Scientist: The target is a HEAT repeat-containing protein from Micrococcaceae: MESAVRRYGADEVVDWAAGLLAGADPDDAGPDDAGLDGAGKNGVRDIRLLGGSPGWHAYWFRVWGARALLYVWDTTAAPAVVAGLSDDHWRVREMCAKVCRLRDLPEAADELVKLMADGTERVRIAAAKAIGDTCEADAAGPLLAGEFGSLREAAAAAQALDRMEQRLDRRLR

The starting nanobody, numbered sequentially like the target, is: EVQLVESGGGLVQAGGSLRLSCVASGITFSLVYMAWYRQPPGNERDWVATITVRSTFYADSVKGRFTVSRDNAKNTLYLQMNSLEPEDTATYYCWDVVRRIWGQGTLVTVSS

Predicted starting complex, target first:
Amino acid sequence: MESAVRRYGADEVVDWAAGLLAGADPDDAGPDDAGLDGAGKNGVRDIRLLGGSPGWHAYWFRVWGARALLYVWDTTAAPAVVAGLSDDHWRVREMCAKVCRLRDLPEAADELVKLMADGTERVRIAAAKAIGDTCEADAAGPLLAGEFGSLREAAAAAQALDRMEQRLDRRLR
Amino acid sequence: EVQLVESGGGLVQAGGSLRLSCVASGITFSLVYMAWYRQPPGNERDWVATITVRSTFYADSVKGRFTVSRDNAKNTLYLQMNSLEPEDTATYYCWDVVRRIWGQGTLVTVSS
């Protein structure tokens, strides 16, 4: 991440990451993107600068776009992150929940609550953590429900309630 | 309910141009994350172009020939396609990233 920001500036890296997350998935760029876009600042197409690899399944480009938003941020990326909570691939949904948690996106609350019923345990855990750190008390229902798919999920929900109560200065239980 | 309707497809000679439109109905605010995809006959749907809040992105195969734009006053997304090649023959779809809605598609046929 730091080398991409030094090369292109934070705003351009954010725009690139949000574009990838939104489904901008150029043809396999190969090891050197300089030849793909030599006319301007579009040399940011070298996915290795975002810690990715060329030639992987398309959903990985969306994952790497979302992951980059953990390191660089602008609020213009928020719509792509919230939309990614409904992505077809669970790795994208998990990564977007982590971004929501870090970037404190209140507009994500309804989608994060839906993710507490996600089919993938890691997504449910990421959603629980994001709800605890960022949401208002009216999103606490899924954390209070008490029927979790694993001990790890139950622990994450309990910790999320603890953090939520501390953050809101309020008892939820 | 939001619906997307593409238009502007048709038959065109190689080297020609077309402008596709995608009209969104049932919304009252800006189209902020939109994309064009295409599905060549018998093939998978491929990404073509994306427009975000601040940026546009293009697949390498169309870069320099295609331009995505939008007119929020008309709730319309455009794809200007120049220097068309037979390989551009496909059904073109618009995609609303935020609402996760596809349009019905418009067929573009490029003849040699």
């Amino acid at each position: 991440m730091e080398s991409a920001v030094r090369r292109y500036g934070a705003d351009e890296v954010v725009d690139w990451a949000a574009g990838l997350l939104a489904g901008a998935d150029p043809d396999d760029a190969g090891p050197d993107d300089a030849g793909l876009d030599g006319a301007g600042k579009n040399g940011v197409r070298d996915i290795r600068l975002l810690g990715g690899s060329p030639g992987w399944h398309a959903y990985w480009f969306r994952v790497w776009g979302a992951r980059a938003l953990l390191y660089v941020w602008d609020t213009t990326a928020a719509p792509a992150v919230v939309a990614g909570l409904s992505d077809d691939h669970w790795r994208v949904r998990e990564m977007c929940a982590k971004v929501c948690r870090l970037r404190d996106l209140p507009e994500a609350a309804d989608e994060l609550v839906k993710l507490m019923a996600d089919g993938t345990e890691r997504v449910r855990i990421a959603a629980a953590k994001a709800i605890g750190d960022t949401c208002e008390a009216d999103a606490a229902g899924p954390l209070l429900a008490g029927e979790f798919g694993s001990l790890r999920e139950a622990a994450a929900a309990a910790q999320a309630l603890d953090r939520m109560e501390q953050r809101l200065d309020r008892r939820l239980r | 309910e939001v619906q997307l309707v593409e238009s502007g497809g048709g038959l065109v000679q190689a080297g020609g141009s077309l402008r596709l439109s995608c009209v969104a109905s049932g919304i009252t605010f800006s189209l902020v994350y939109m994309a064009w995809y295409r599905q060549p006959p018998g093939n998978e749907r491929d990404w073509v172009a994306t427009i975000t809040v601040r940026s546009t992105f293009y697949a390498d195969s169309v870069k320099g020939r295609f331009t995505v734009s939008r007119d929020n006053a008309k709730n319309t997304l455009y794809l200007q396609m120049n220097s068309l090649e037979p390989e551009d023959t496909a059904t073109y779809y618009c995609w609303d990233v935020v609402r996760r809605i596809w349009g019905q598609g418009t067929l573009v046929t490029v003849s040699s």

Colleague: All structures and outcomes here come from a model's predictions of the interface, not from measurement.

Scientist: What does R100K do in the binder's CDR3?

Colleague: Computed binding goes up, making this the working design. Arginine hydrogen-bonds to the backbone of target S86 and forms a salt bridge with D88. Lysine still rests against S86, but bonds to the backbone of A83 and gives up the salt bridge. That exchange does not obviously explain the gain.

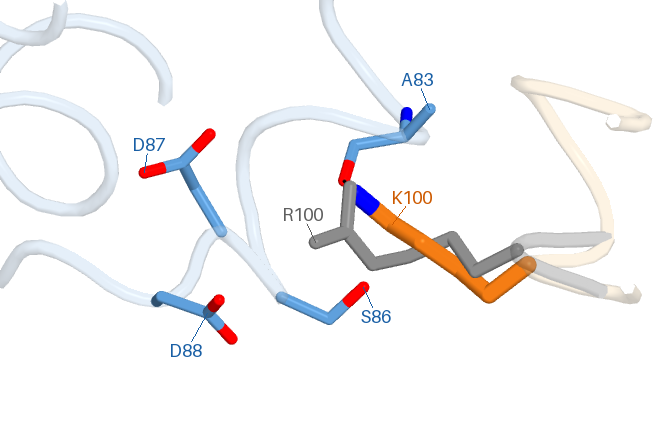
R100K beside target A83, S86, D87 and D88, with the old side chain gray, the new one orange and target residues blue. In every panel, a dashed line is a polar contact in that particular model; a bond that most other predictions lack is treated as absent in the text.

Scientist: How about T52S+V97A+V98D+K100R, across CDR2 and CDR3?

Colleague: Computed binding falls sharply, and the model cannot place the binder reliably. In the working design, V97 packs against target A22, T52 grazes G19, and V98 grazes P79 and A83. Shrinking V97 and putting a charge beside nonpolar residues could both hurt, but neither is separated from the other changes, including the return to R100.

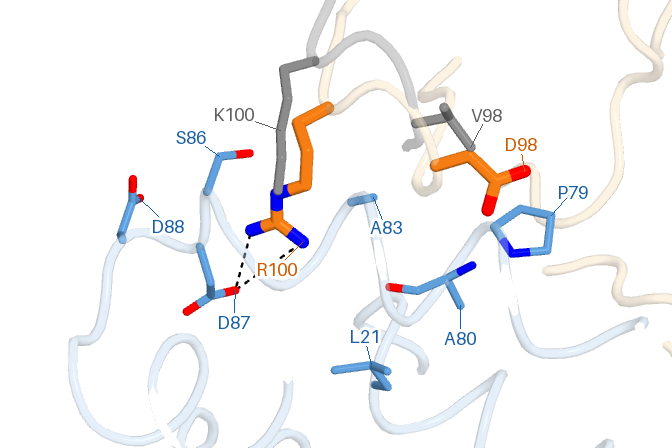
K100R and V98D with target P79, A80, A83, S86 and D88.

Scientist: And F57E in CDR2?

Colleague: It sends computed binding far down, leaving no dependable pose. The binder's phenylalanine covers target W16 and G19 on a helix, plus loop residues A24, A29, G30 and P31. Glutamate probably suits this nonpolar patch poorly, especially with so many target aspartates nearby.

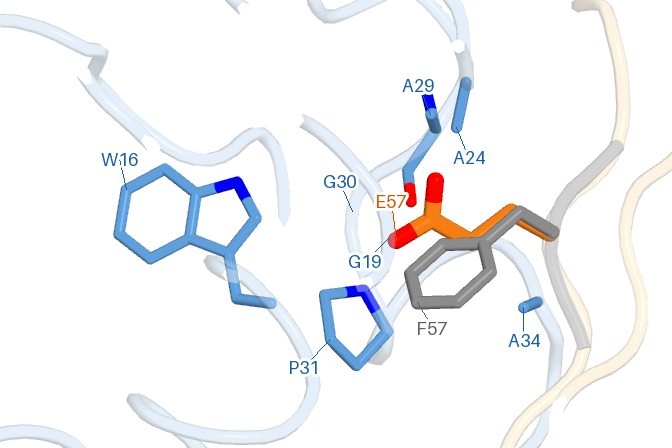
F57E laid onto the earlier design's pose, with target W16, G19, A24, A29, G30 and P31.

Scientist: What happens with K100Y?

Colleague: There is a large drop in computed binding, and the pose becomes uncertain. Lysine reaches the backbone of target A83 while lying against S86. A rigid, neutral ring may fit here less well than the flexible, positive chain of either lysine or arginine.

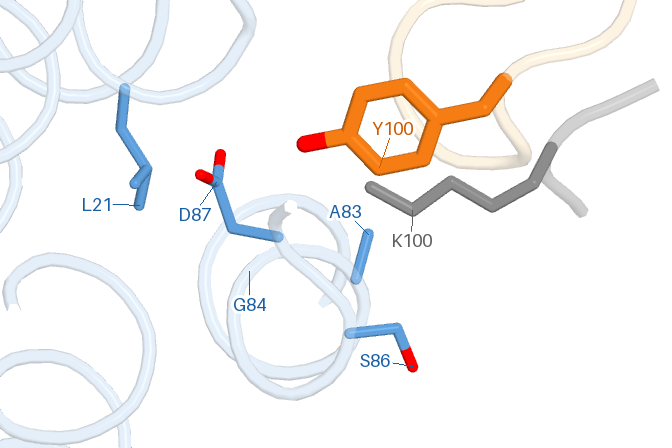
K100Y near target L21, A83, G84, S86 and D87.

Scientist: What about Y58K in CDR2?

Colleague: Computed binding goes down, so Y58 stays. Tyrosine only brushes target D28, whereas lysine forms a salt bridge with D32 in the same acidic loop. The contacts alone do not account for the decline, though an exposed charge pair often gains little over contact with water.

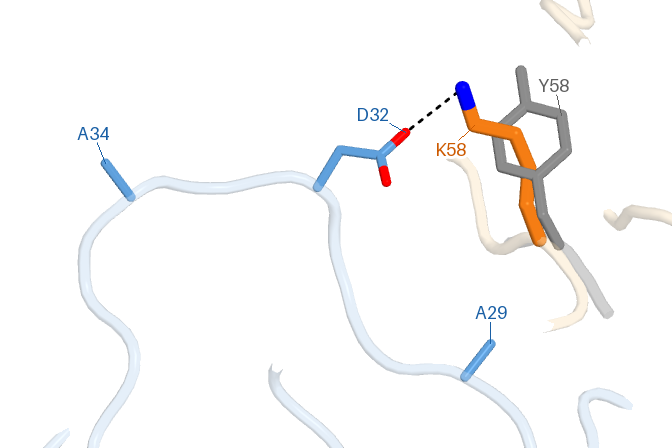
Y58K with target A29, D32 and A34.

Scientist: How does V53P fare, also in CDR2?

Colleague: This candidate raises computed binding and becomes the working design, joining P53 to K100. Valine and proline both pack against target T76, so no new contact explains it. Proline restricts the backbone and may hold the binder's loop in a suitable shape.

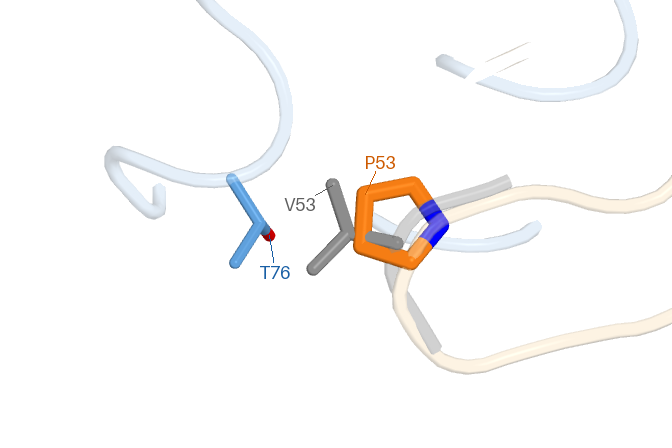
V53P against target T76.

Scientist: And its neighbor, with R54K?

Colleague: Down goes computed binding. Arginine packs against target D15 and D74 and forms salt bridges with both. Lysine retains only the D74 bridge, and binder W47 also loses its packing on D28. Arginine's broad guanidinium group seems better able to span two carboxylates, so it stays.

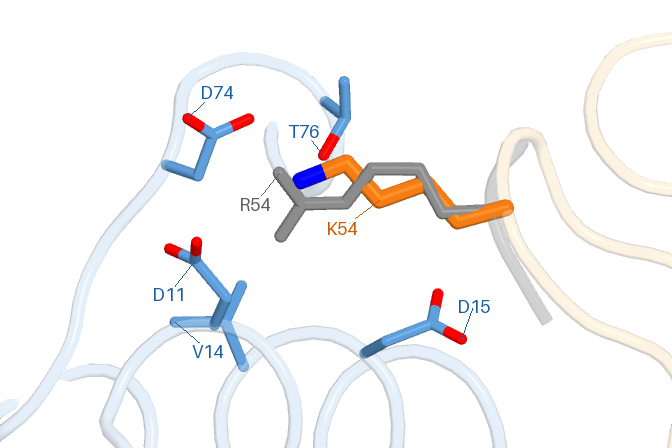
R54K among target D11, V14, D15, D74 and T76.

Scientist: What does R54Y give?

Colleague: Computed binding drops steeply, with no trustworthy placement of the binder. Tyrosine is large and can hydrogen-bond, but cannot form arginine's salt bridges to target D15 and D74. Since lysine is less damaging, positive charge appears to matter here as well as shape.

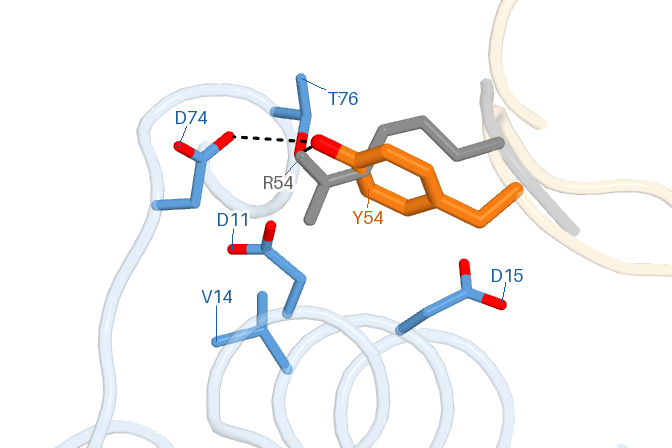
R54Y among target D11, V14, D15, D74 and T76.

Scientist: What about V97I in CDR3?

Colleague: The result is much lower computed binding. Isoleucine touches target A22 just as valine does, but the binder shifts position. The spot may be too snug for even one extra carbon, so the working design keeps valine.

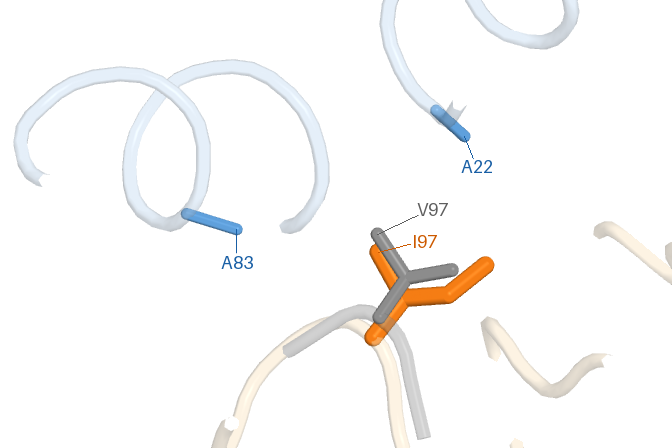
V97I with target A22 and A83.

Scientist: How does Y58R do?

Colleague: It lowers computed binding. Like lysine, arginine trades a faint contact with target D28 for a salt bridge to D32. Neither positive residue pays off, which suggests that the binder's tyrosine contributes something beyond target contact, perhaps support for CDR2.

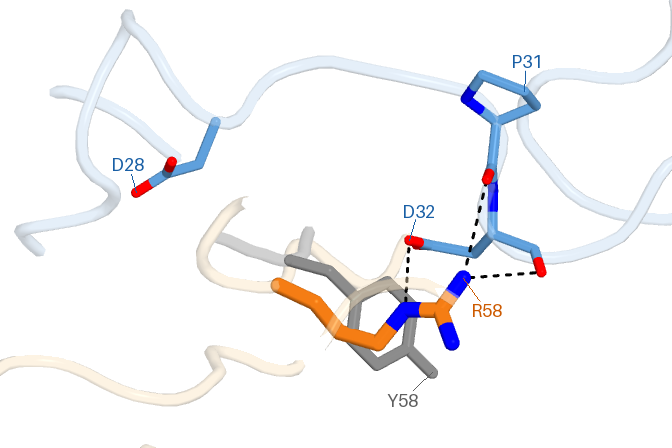
Y58R with target D28, P31 and D32.

Scientist: And Y33M in CDR1?

Colleague: Computed binding plunges, and the model finds no convincing pose. Tyrosine packs against target A18, A22, P79 and A80, bridging two helices, and hydrogen-bonds to the backbone of T76. Methionine is hydrophobic but lacks both the flat ring and the hydroxyl, so it probably cannot anchor the binder in the same way.

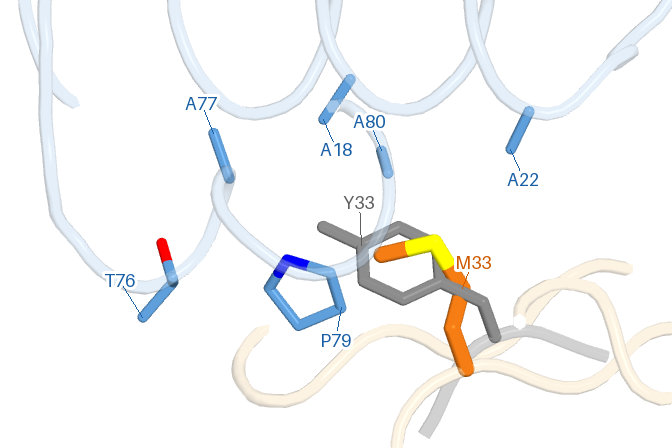
Y33M with target A18, A22, T76, A77, P79 and A80.

Scientist: What comes of V32T+T52V+F57I+V98I, which spans all three CDRs?

Colleague: Computed binding rises, and all four enter the working design. Binder position 52 goes from grazing target G19 to packing against D15. I57 keeps W16 and A24 from phenylalanine's wider patch, I98 rests on P79 as valine does, and T32 gives up a faint touch on P79.

Elsewhere, binder W47 gains packing on target A29, T50 gains packing on A24, and K63 hydrogen-bonds to the backbone of P31, while S55 loses its bond to D15. The framework may sit better against the target's loop, but this candidate alone cannot assign credit to any one substitution.

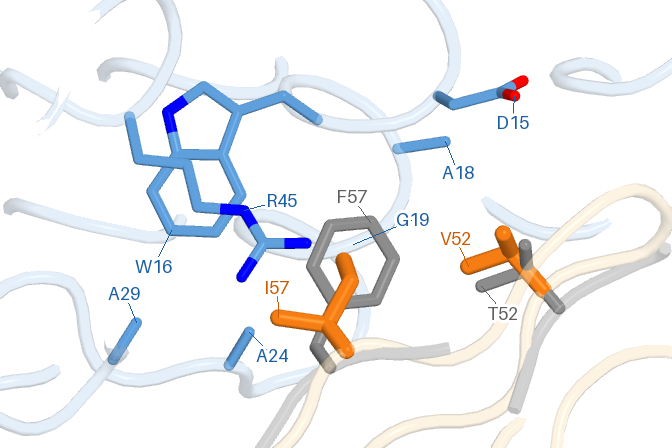
F57I and T52V with target D15, W16, A18, G19, A24 and A29.

Scientist: What about T50S+S55G+T56I+I57L, all in CDR2?

Colleague: Together they take computed binding down a long way. Binder S50 barely reaches target A24, where threonine packs, and L57 contacts G19 instead of W16 and A24. Position 55 still only skims D15, and 56 has no steady contact either way.

Binder Y37 and R54 gain hydrogen bonds, but D60 loses its hold on target D28 and G30, and K63 its bond to P31. A looser grip on that loop is a plausible cause, though no single substitution can be blamed.

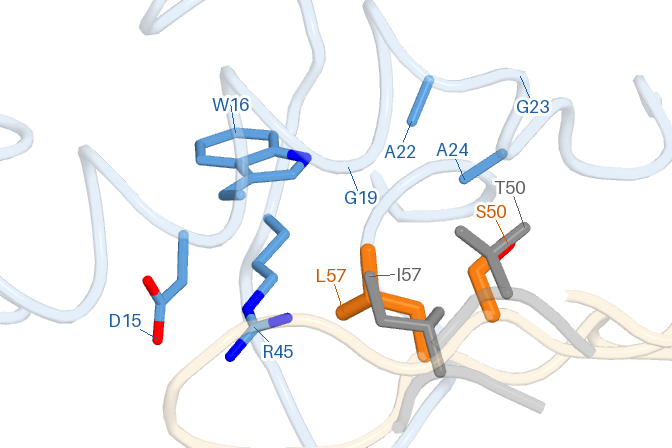
I57L and T50S with target D15, W16, G19, A22, G23 and A24.

Scientist: And I57F on its own?

Colleague: Computed binding declines, so I57 stays. Phenylalanine packs on target D15, W16 and G19 instead of W16 and A24, and binder S55 regains its bond to D15. However, binder W47 loses A29, and D60 loses its backbone hydrogen bond with D28 and its packing on G30. In this setting isoleucine is preferred, perhaps because it lets the framework meet the loop.

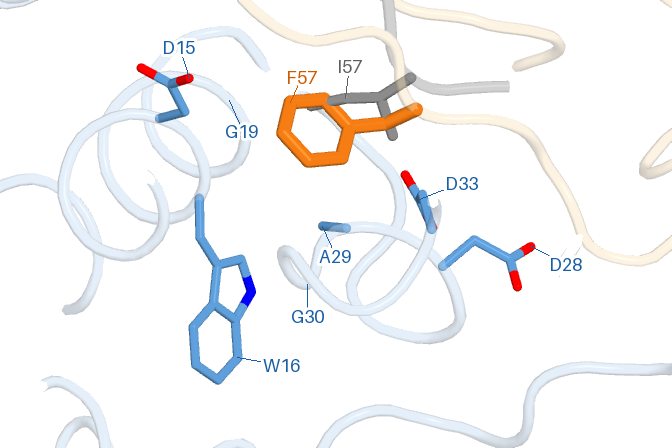
I57F with target D15, W16, G19, D28, A29 and G30.

Scientist: What does Y33L do?

Colleague: It cuts computed binding heavily. Leucine keeps target A22, P79 and A80, but loses A18 and the hydrogen bond to T76. Binder P53 and R54 pick up contacts around D15 and T76, while W47, T50 and I57 lose packing on A29, A24 and W16, respectively. As with methionine, hydrophobicity alone seems unable to replace tyrosine.

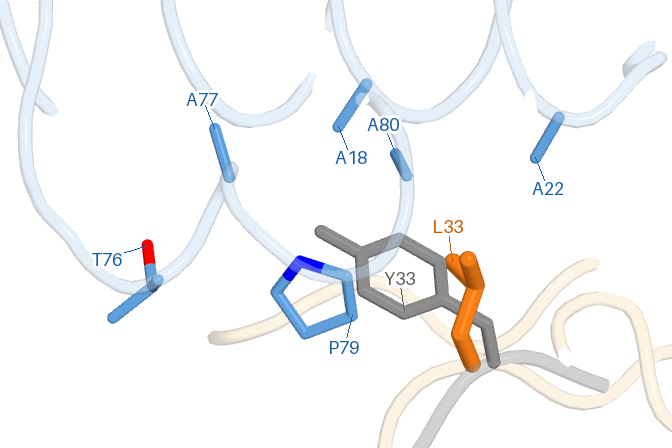
Y33L with target A18, A22, T76, A77, P79 and A80.

Scientist: How about T50H+P53T+T56Y+V97W, in CDR2 and CDR3?

Colleague: Computed binding goes down markedly, and the pose moves. Binder H50 loses target A24, T53 leaves T76 to pack and hydrogen-bond at D15, and W97 merely brushes A83 instead of packing on A22. Position 56 still has no steady partner. Binder Y33 also loses A18 and A22, and W47 loses D25. Added bulk may displace the binder, although the four effects cannot be separated.

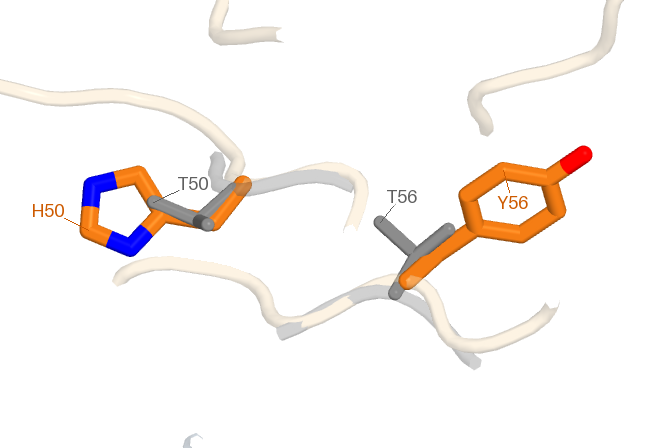
T50H and T56Y, with the old binder laid onto the new pose and no target residue close enough to draw.

Scientist: Which design is best overall?

Colleague: The one carrying V32T+T52V+V53P+F57I+V98I+R100K, whose computed binding is far above the starting design's, with a confidently predicted interface: EVQLVESGGGLVQAGGSLRLSCVASGITFSLTYMAWYRQPPGNERDWVATIVPRSTIYADSVKGRFTVSRDNAKNTLYLQMNSLEPEDTATYYCWDVIRKIWGQGTLVTVSS

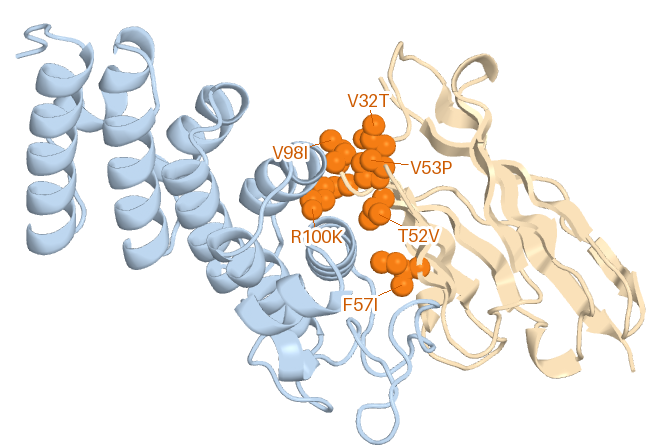
The final complex, with the target pale blue, the binder pale orange and side chains that differ from the start as orange spheres.

Scientist: So what does this target want from a binder?

Colleague: The predictions favor two anchors. One is tyrosine at binder position 33, lying across target A18, A22, P79 and A80 and bonding to the T76 backbone. The other is arginine at 54, which in the best design pairs with target D11, D15 and D74.

Around them, the model prefers compact side chains: proline at 53 on T76, isoleucine at 57 on W16 and A24, and valine at 97 on A22. Lysine is favored at 100, beside S86. Binder V52 on D15 and I98 on P79 belong to the best design, but their individual value is untested. Binder W47, T50, D60 and K63 hold the target's loop between A24 and P31, and several candidates with lower computed binding loosen that hold.

The predictions argue against an aliphatic replacement at 33, negative charge at 57, extra bulk at 97, and tyrosine at 54 or 100. Although the target surface is acidic, positive charge helps only in the right place: both substitutions at 58 add a salt bridge and still lower computed binding.